# Point mutations in a minibinder against a DUF6922 domain-containing protein

The target is a DUF6922 domain-containing protein from Bacillota.

Target sequence: MKKTIPERFKIYFWDVNIDEIDLEKHKRFVIERILNYGDHQALFWLKENYDETMIKEAVKKSRNLTRKTARFWQAYFNLSEEEMRCFTKF

Starting minibinder sequence: QSLEEELEEVESSPNYDEYGFFYFAVSEAIKEAQRYADSKGGKESKREIKAYIRRILRAIRAWGDEDDSTDPRLYRAYISLLQKLLEELDQ

Backbone model:
């Protein structure tokens, strides 16, 4: 049985066919998209489907978080700028 | 009025989508404080919960400080809720 993105969150995945998203294979894409654009219901769903270590790893490795998003999650996870690709990219 | 009820009133704001991170983080803080109260936690547990709440305050302020476009009245409500939570833990 394959889980899919709940229909109410499809608006955050405007550029893909959501039925083709596999929550395991595409986990970094899903996490990054919801961290950038999701509402609080999407964030609760994210926590139910991915453990905190996976979410924190996505924050550290993403190059695509917006400035406001990156600062929020940096402080939320107590991360240094050196740990985050968003802040060490040239 | 309970902090959970106050959080729900803030979330009913028309600008709620922009502040989804705050609702998520404040809700988590309330849950952790409730666990402390229910479990008769020791001084170490209280210190950890207060540190977590202060980290969330820093996260909300860091988000708000990135540019001037944020309406300060809305995120101030979340900050006020977190400050009330810290005060309740000290009583």
């Amino acid at each position: 049985m394959k889980k899919t993105i709940p229909e109410r969150f499809k608006i955050y995945f405007w550029d893909v066919n959501i039925d083709e998203i596999d929550l395991e294979k595409h986990k970094r894409f899903v996490i990054e998209r919801i961290l950038n654009y999701g509402d609080h219901q999407a964030l609760f769903w994210l926590k139910e489907n991915y453990d905190e270590t996976m979410i924190k790893e996505a924050v550290k490795k993403s190059r695509n978080l917006t400035r406001k998003t990156a600062r929020f999650w940096q402080a939320y996870f107590n991360l240094s700028e050196e740990e985050m690709r968003c802040f060490t990219k040239f | 009025q309970s902090l959970e009820e106050e959080l729900e009133e803030v979330e009913s704001s028309p600008n709620y989508d922009e502040y989804g991170f705050f609702y998520f983080a404040v809700s988590e803080a309330i849950k952790e404080a409730q666990r402390y109260a229910d479990s008769k936690g020791g001084k170490e547990s209280k210190r950890e919960i207060k540190a977590y709440i202060r980290r969330i305050l820093r996260a909300i302020r860091a988000w708000g400080d990135e540019d001037d476009s944020t309406d300060p009245r809305l995120y101030r409500a979340y900050i006020s809720l977190l400050q009330k939570l810290l005060e309740e833990l000290d009583q």

All structures and outcomes here are computed predictions, not laboratory measurements.

## 1. E66→H

Binder E66, in helix 3, lies against target R67 and R71 and forms salt bridges with both. With E66→H, the binder is predicted to end up binding worse than the starting design.

The mutant cannot be placed reliably on the target, so its contacts are unknown. Loss of a negative charge beside the arginines is a plausible cause. The starting design remains the running best.

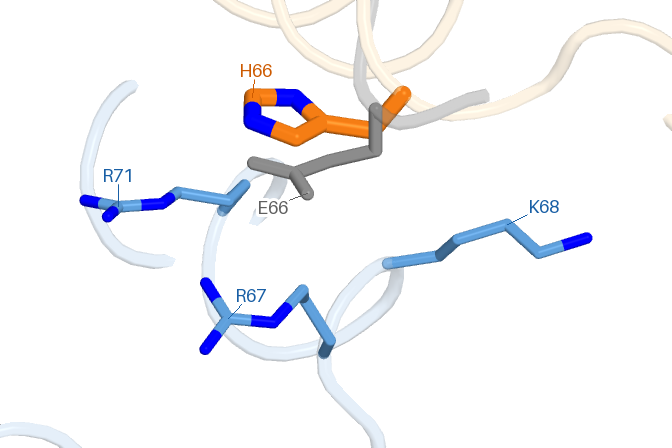
E66→H with target R67, K68 and R71, showing the old side chain in gray, the new one in orange and target residues in blue. These views use one predicted model apiece and draw its polar contacts as dashes; a bond that most other predictions lack is treated as absent in the text.

## 2. K31→R

Binder K31, in helix 2, only grazes target F44. Relative to the running best, K31→R does essentially nothing to predicted binding.

Arginine makes the same marginal contact, and the backbone of binder W63 gains a hydrogen bond to target K68. Exchanging long, positive side chains probably matters little at the edge of the interface. The mutation is not kept.

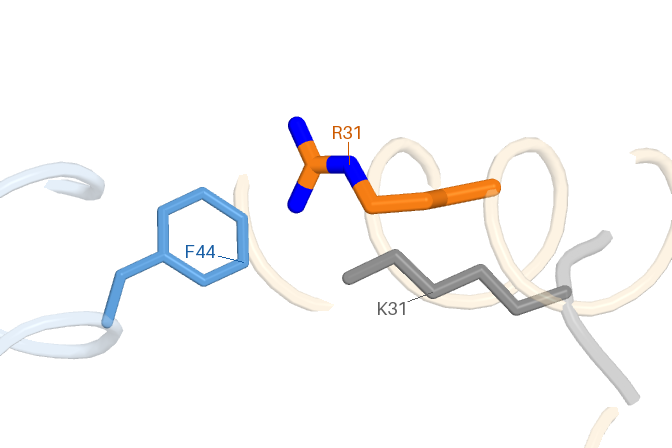
K31→R with target F44.

## 3. F24→V

Binder F24, in helix 2, rests against target L43, F44, K47 and W73. Against the running best, the F24→V mutant wins on predicted affinity by a wide margin.

Valine keeps target F44 and K47, gives up L43 and W73, and reaches H40. Binder loop residue Y19 now meets target L35 and F72 and hydrogen-bonds to the L35 backbone. Meanwhile, binder Y16 leaves target H40, and binder R55 loses its hydrogen bond to the backbone of target Y76. The smaller hydrophobic side chain may let the binder settle into a position that brings Y19 into play. This mutant becomes the running best.

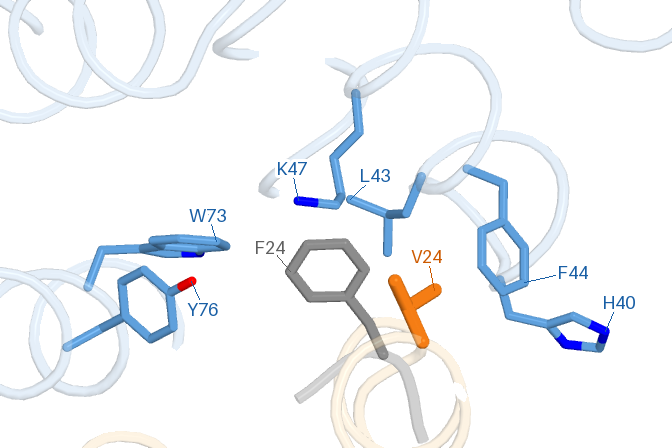
F24→V with target H40, L43, F44, K47, W73 and Y76.

## 4. F21→S

Binder F21, in helix 2, sits among target L43, K47, F72, W73 and Y76. In the F21→S mutant, predicted recognition of the target is far poorer than in the running best.

Serine retains only target F72, and binder Y19 no longer packs against target L35. A small polar group probably leaves this largely hydrophobic site underfilled, and gains elsewhere, including a salt bridge from binder E66 to target R67, do not compensate. F21 stays.

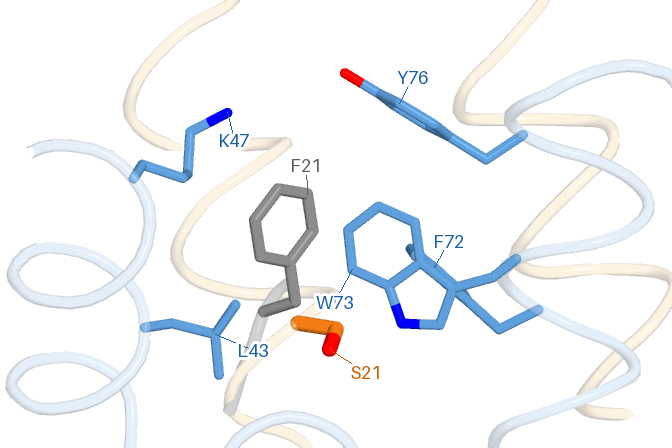
F21→S with target L43, K47, F72, W73 and Y76.

## 5. I56→T

Binder I56, in helix 3, makes only glancing contact with target Y76. The binder bearing I56→T is expected to engage the target about as tightly as the running best does.

Threonine touches target Y76 just as lightly, while the salt bridge from binder R55 to target E52 disappears. Threonine shares isoleucine's branching at the β-carbon, which may be enough to preserve local packing. The mutation is not carried forward.

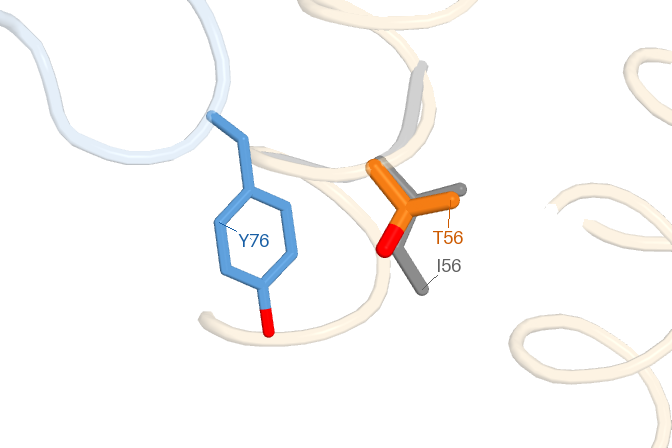
I56→T with target Y76.

## 6. G20→N

Binder G20, in helix 2, skims target G38, D39, H40 and L43. Compared with the running best, G20→N is predicted to be affinity-preserving.

Asparagine hydrogen-bonds to the backbone of target G38 and lies against D39 and H40, and binder E66 gains a salt bridge to target R67. These additions bring no clear benefit, perhaps because stripping water from the amide offsets them. The running best is unchanged.

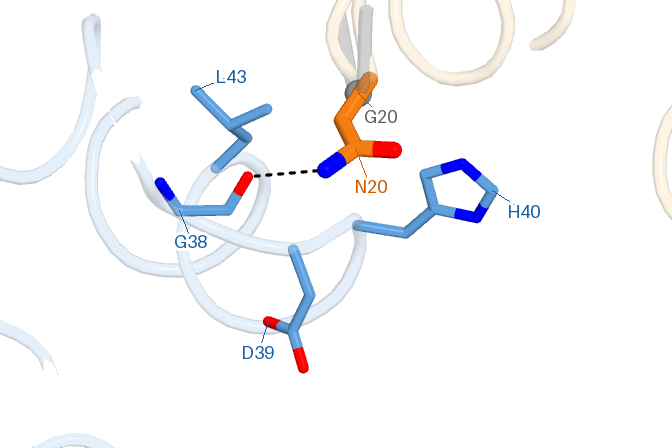
G20→N with target G38, D39, H40 and L43.

## 7. R55→K

Binder R55, in helix 3, forms a salt bridge with target E52 and leans on target Y76. With R55→K, modelled binding ends up about as good as before.

Lysine keeps the Y76 contact but not the salt bridge, while binder E66 gains one with target R67. Either the pairing with target E52 contributes little, or the new one makes up for it. R55 is retained.

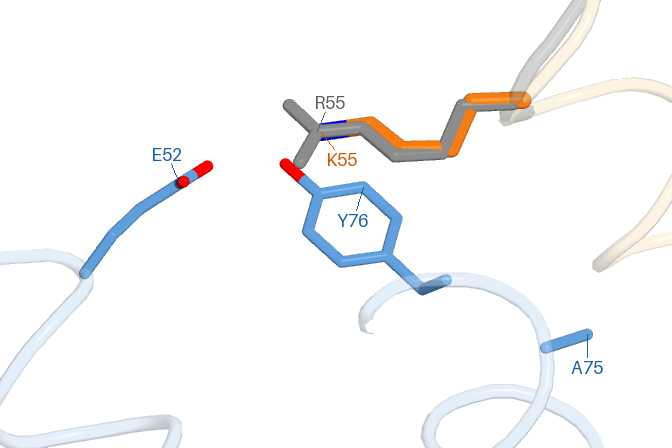
R55→K with target E52, A75 and Y76.

## 8. Y19→L

From its loop, binder Y19 contacts target L35 and F72 and hydrogen-bonds to target W73 and the L35 backbone. What Y19→L does to predicted binding, relative to the running best, is reduce it sharply.

Leucine finds no lasting contact with the target, and binder F21 loses target K47, although hydrogen bonds appear elsewhere. Tyrosine probably suits this site because it combines a ring for packing with a hydroxyl for hydrogen bonding, and leucine has neither. The mutation is discarded.

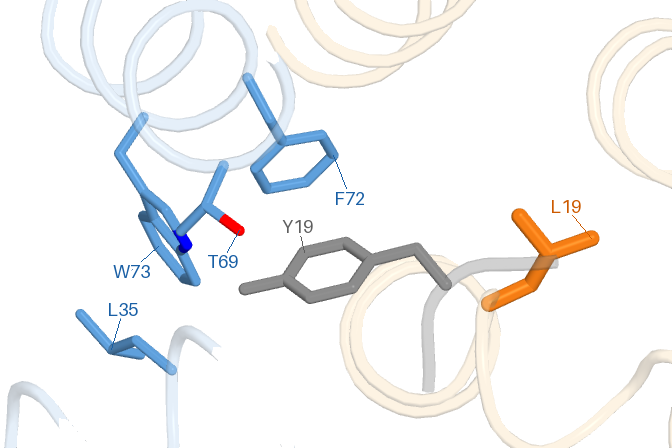
Y19→L with target L35, T69, F72 and W73.

## 9. A62→D

Binder A62, in helix 3, brushes target R71 and A75. Against the running best, the A62→D mutant loses on computed affinity.

Aspartate does not pair with target R71 or hold any other target contact. The interface rearranges: binder Y19 leaves target L35 and F72, while binder E11 and Y16 gain interactions with target H40. A larger side chain here may disturb how the binder sits, even when its charge looks complementary. A62 stays.

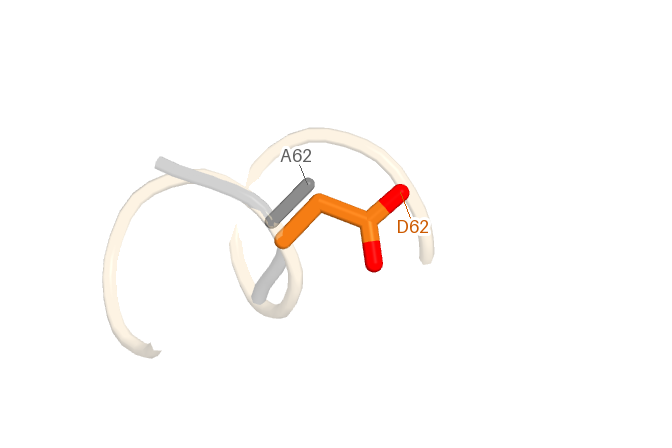
A62→D, with the old binder laid onto the new pose and no target residue close enough to draw.

## 10. E66→N

In the running best, binder E66 lies along target R67, K68 and R71, with a salt bridge to R71. In the E66→N mutant, modelled recognition of the target is poorer.

Asparagine still touches both arginines but cannot form the salt bridge. The hydrogen bond from the backbone of binder W63 to target K68 also goes, although binder D67 now pairs with that lysine. Together with E66→H, this suggests that the basic patch prefers a negative charge at this position. The mutation is dropped.

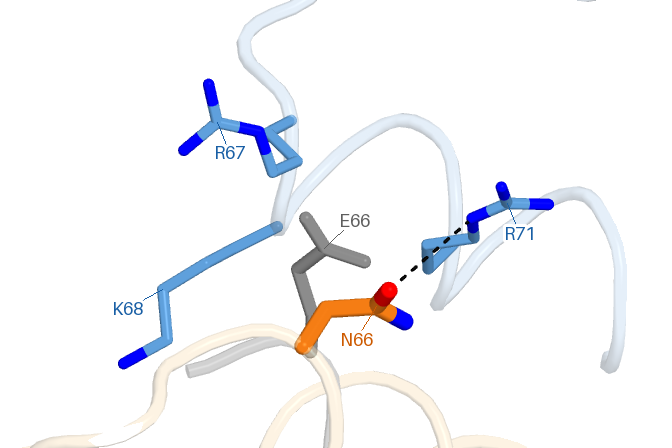
E66→N with target R67, K68 and R71.

## 11. I56→Q

Binder I56 sits in helix 3, just within reach of target Y76. The binder bearing I56→Q is predicted to engage the target far less tightly than the running best does.

Glutamine makes fuller contact with target Y76. However, binder Y19 loses its packing and hydrogen bond at target L35, and binder F21 now reaches target L35 and T69. Since threonine is tolerated, polarity alone is an unlikely explanation, and the position may need a compact, β-branched shape. I56 is retained.

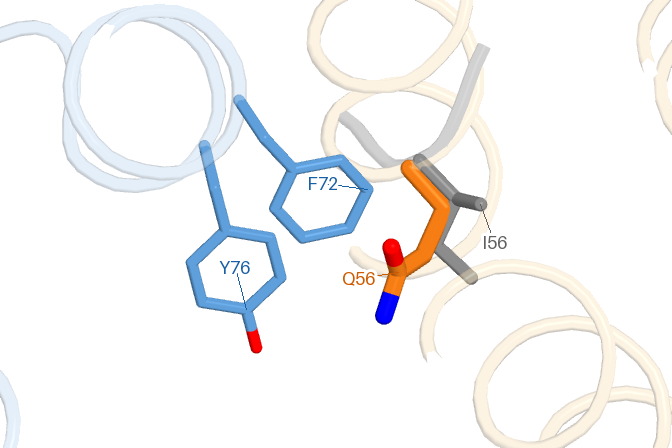
I56→Q with target F72 and Y76.

## 12. I60→K

Binder I60, in helix 3, has only a faint contact with target F72. Relative to the running best, I60→K is predicted to be strongly affinity-lowering.

No reliable arrangement of the complex emerges, so contacts cannot explain the result. One possibility is that isoleucine supports the binder's own hydrophobic core, where a charge would be disruptive. The mutation is not kept.

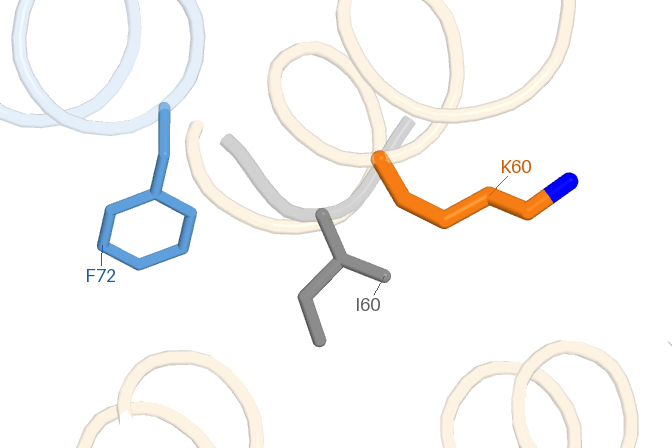
I60→K with target F72.

## 13. F21→L

The ring of binder F21 contacts target L43, K47, F72, W73 and Y76. With F21→L, the binder is expected to end up binding far worse than the running best.

Leucine holds target L43, F72 and W73 but misses K47 and Y76, and binder Y19 comes away from target L35 and F72. New salt bridges from binder E66 and D67 do not rescue it. With serine also disfavored, the site appears to need the size and flat shape of the ring as well as its hydrophobicity. F21 stays.

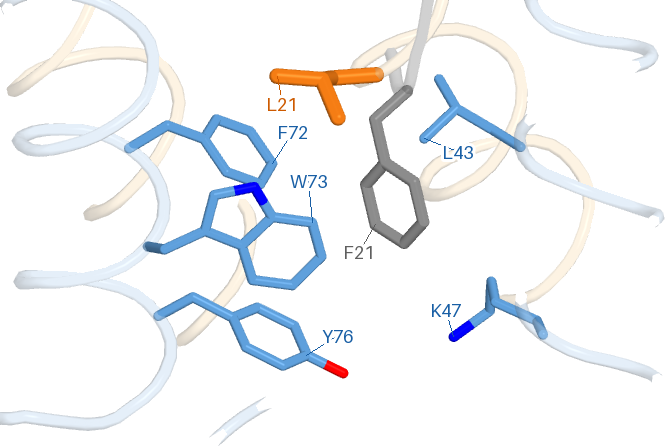
F21→L with target L43, K47, F72, W73 and Y76.

## 14. S27→Y

Binder S27, in helix 2, scarcely reaches target F44. The effect of S27→Y, relative to the running best, is to improve predicted binding.

Tyrosine packs against target F44, with no contacts gained or lost elsewhere. Its ring probably covers hydrophobic surface that serine is too short to shield. The mutant, now carrying F24→V + S27→Y, becomes the running best.

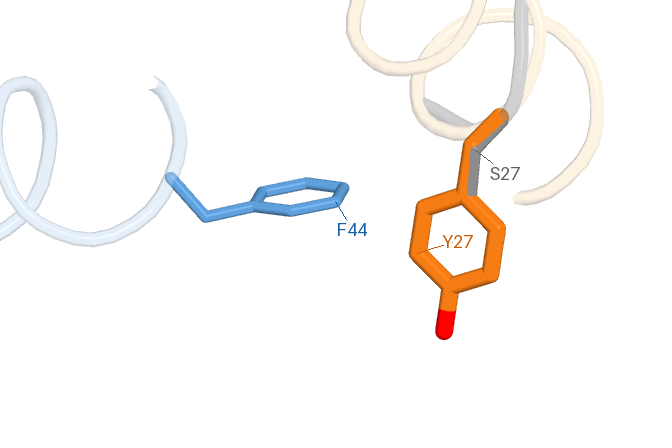
S27→Y with target F44.

## 15. D65→E

Binder D65, in helix 3, has no persistent contact with the target. Against the running best, the D65→E mutant ties on predicted affinity.

Glutamate likewise finds no partner on the target. The charge is conserved, and the extra length presumably matters little outside the interface. The mutation is not carried forward.

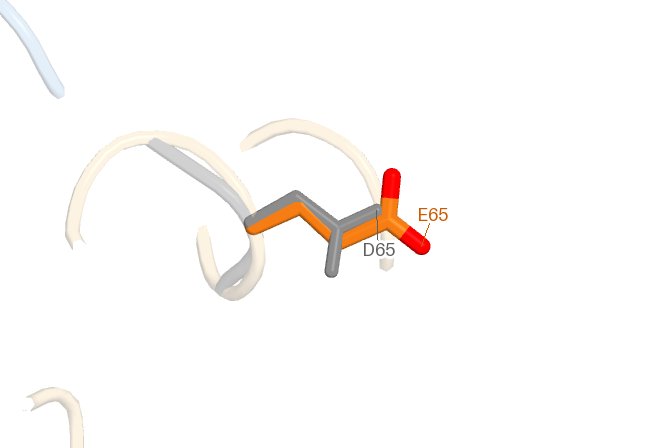
D65→E, with no target residue close enough to draw.

## 16. Y52→V

Binder Y52, in helix 3, rests on target Y76. In the Y52→V mutant, computed recognition of the target is much poorer than in the running best.

Valine makes no stable target contact, and binder T70 no longer packs against target K68. The short side chain probably cannot span the gap to target Y76 as the aromatic ring does, and it may also support the helix less well. Y52 is retained.

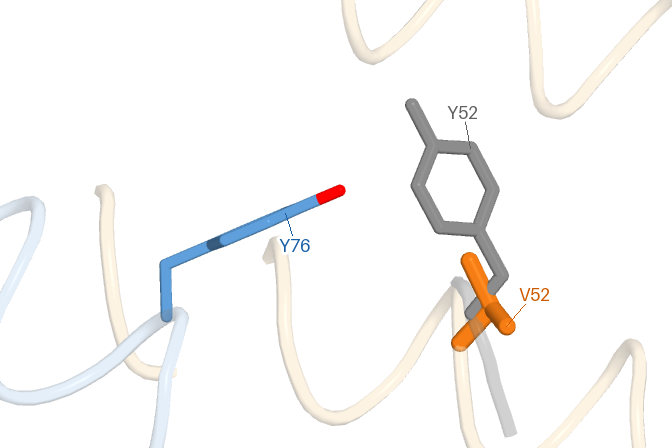
Y52→V with target Y76.

## 17. D17→R

Binder D17 lies in a loop and does not consistently touch the target. The binder bearing D17→R is modelled as engaging the target far less tightly than the running best does.

Arginine has no steady partner on the target either. Binder E11 gains a hydrogen bond to target H40, and binder T70 loses its packing against target K68, but these small changes do not explain so large a drop. Charge reversal might unsettle the loop that carries binder Y19. D17 stays.

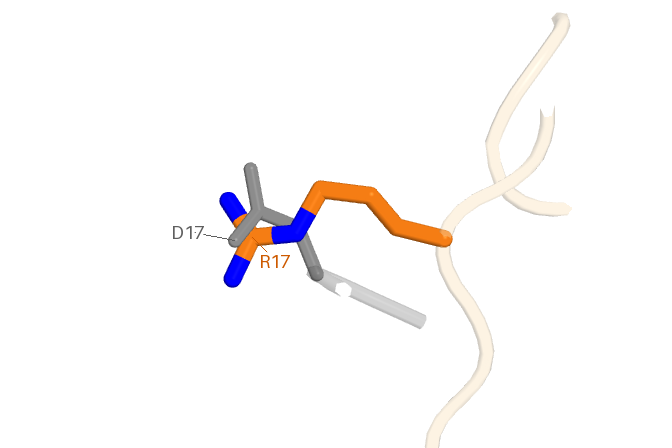
D17→R, with no target residue near enough to be shown.

## 18. A62→T

In the running best, the methyl group of binder A62 sits against target R71. By comparison, mutant A62→T is predicted to be strongly affinity-lowering.

Threonine keeps no target contact. As with aspartate, binder Y19 releases target L35 and F72, while binder E11 and Y16 gain interactions with target H40. A similar shift with charged and neutral replacements suggests that there is little room here for a larger, polar side chain. The mutation is discarded.

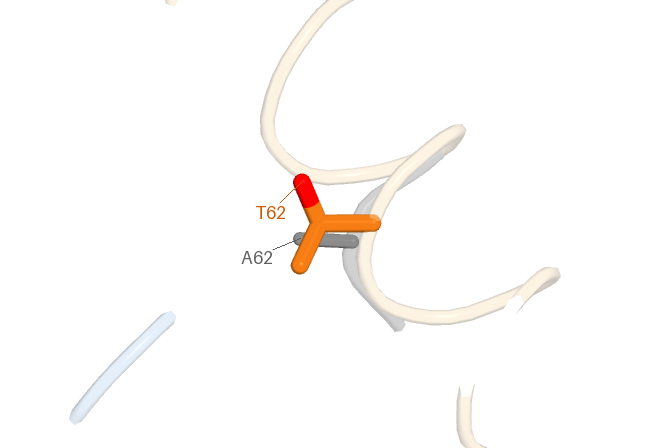
A62→T, with the old binder laid onto the new pose and no target residue close enough to draw.

## 19. F21→S

With Y27 now in the binder, its F21 contacts target L43, K47, F72 and W73. With F21→S in this background, predicted binding ends up far worse than for the running best.

Serine touches only target F72 and W73, and binder Y19 again loses its packing against target L35. The added ring at binder position 27 apparently cannot stand in for the one at position 21. The mutation is not kept.

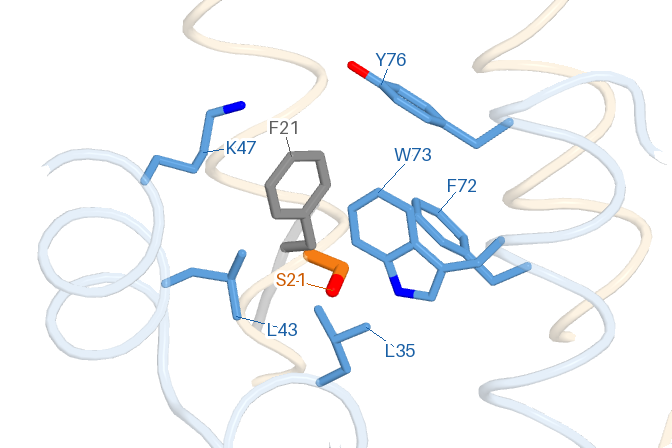
F21→S with target L35, L43, K47, F72, W73 and Y76.

## The resulting design and the target's preferences

The best design overall carries F24→V + S27→Y. It is predicted to bind far better than the starting design, and its interface is modelled with confidence.

Final sequence: QSLEEELEEVESSPNYDEYGFFYVAVYEAIKEAQRYADSKGGKESKREIKAYIRRILRAIRAWGDEDDSTDPRLYRAYISLLQKLLEELDQ

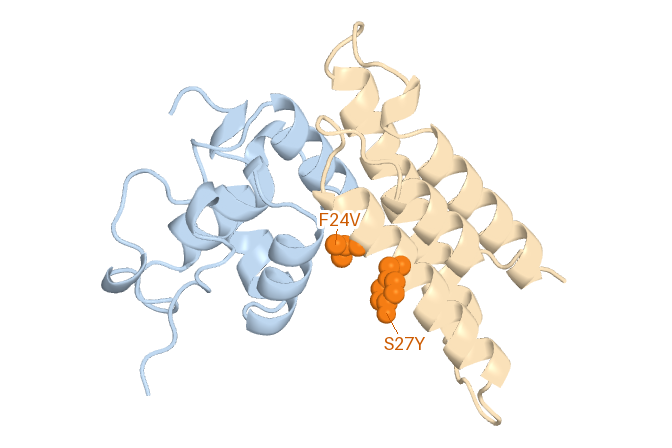
The whole final complex, with the target in pale blue, the binder in pale orange and the side chains from F24→V + S27→Y as orange spheres.

The predictions favor a binder that meets the target's hydrophobic surface with well-placed aromatic rings. Binder F21 sits against target L43, K47, F72 and W73, where neither serine nor leucine substitutes. Binder Y19 combines packing with hydrogen bonds to target W73 and the L35 backbone, and many of the disfavored mutants disturb it. Binder Y27 covers target F44, and binder Y52 covers target Y76.

Other binder positions favor compact side chains: valine over phenylalanine at 24, alanine at 62, and isoleucine or threonine at 56. Glutamate is preferred at binder position 66, facing target R67, K68 and R71, although the final model shows packing there without a salt bridge. Conservative exchanges at binder positions 31, 55 and 65, and asparagine at 20, make little predicted difference.

The predictions argue against removing the binder's rings at 19, 21 and 52, placing larger polar residues at 62, introducing glutamine at 56, or neutralizing E66. They also disfavor a positive charge in place of binder D17 or I60, even though these residues make little or no contact with the target.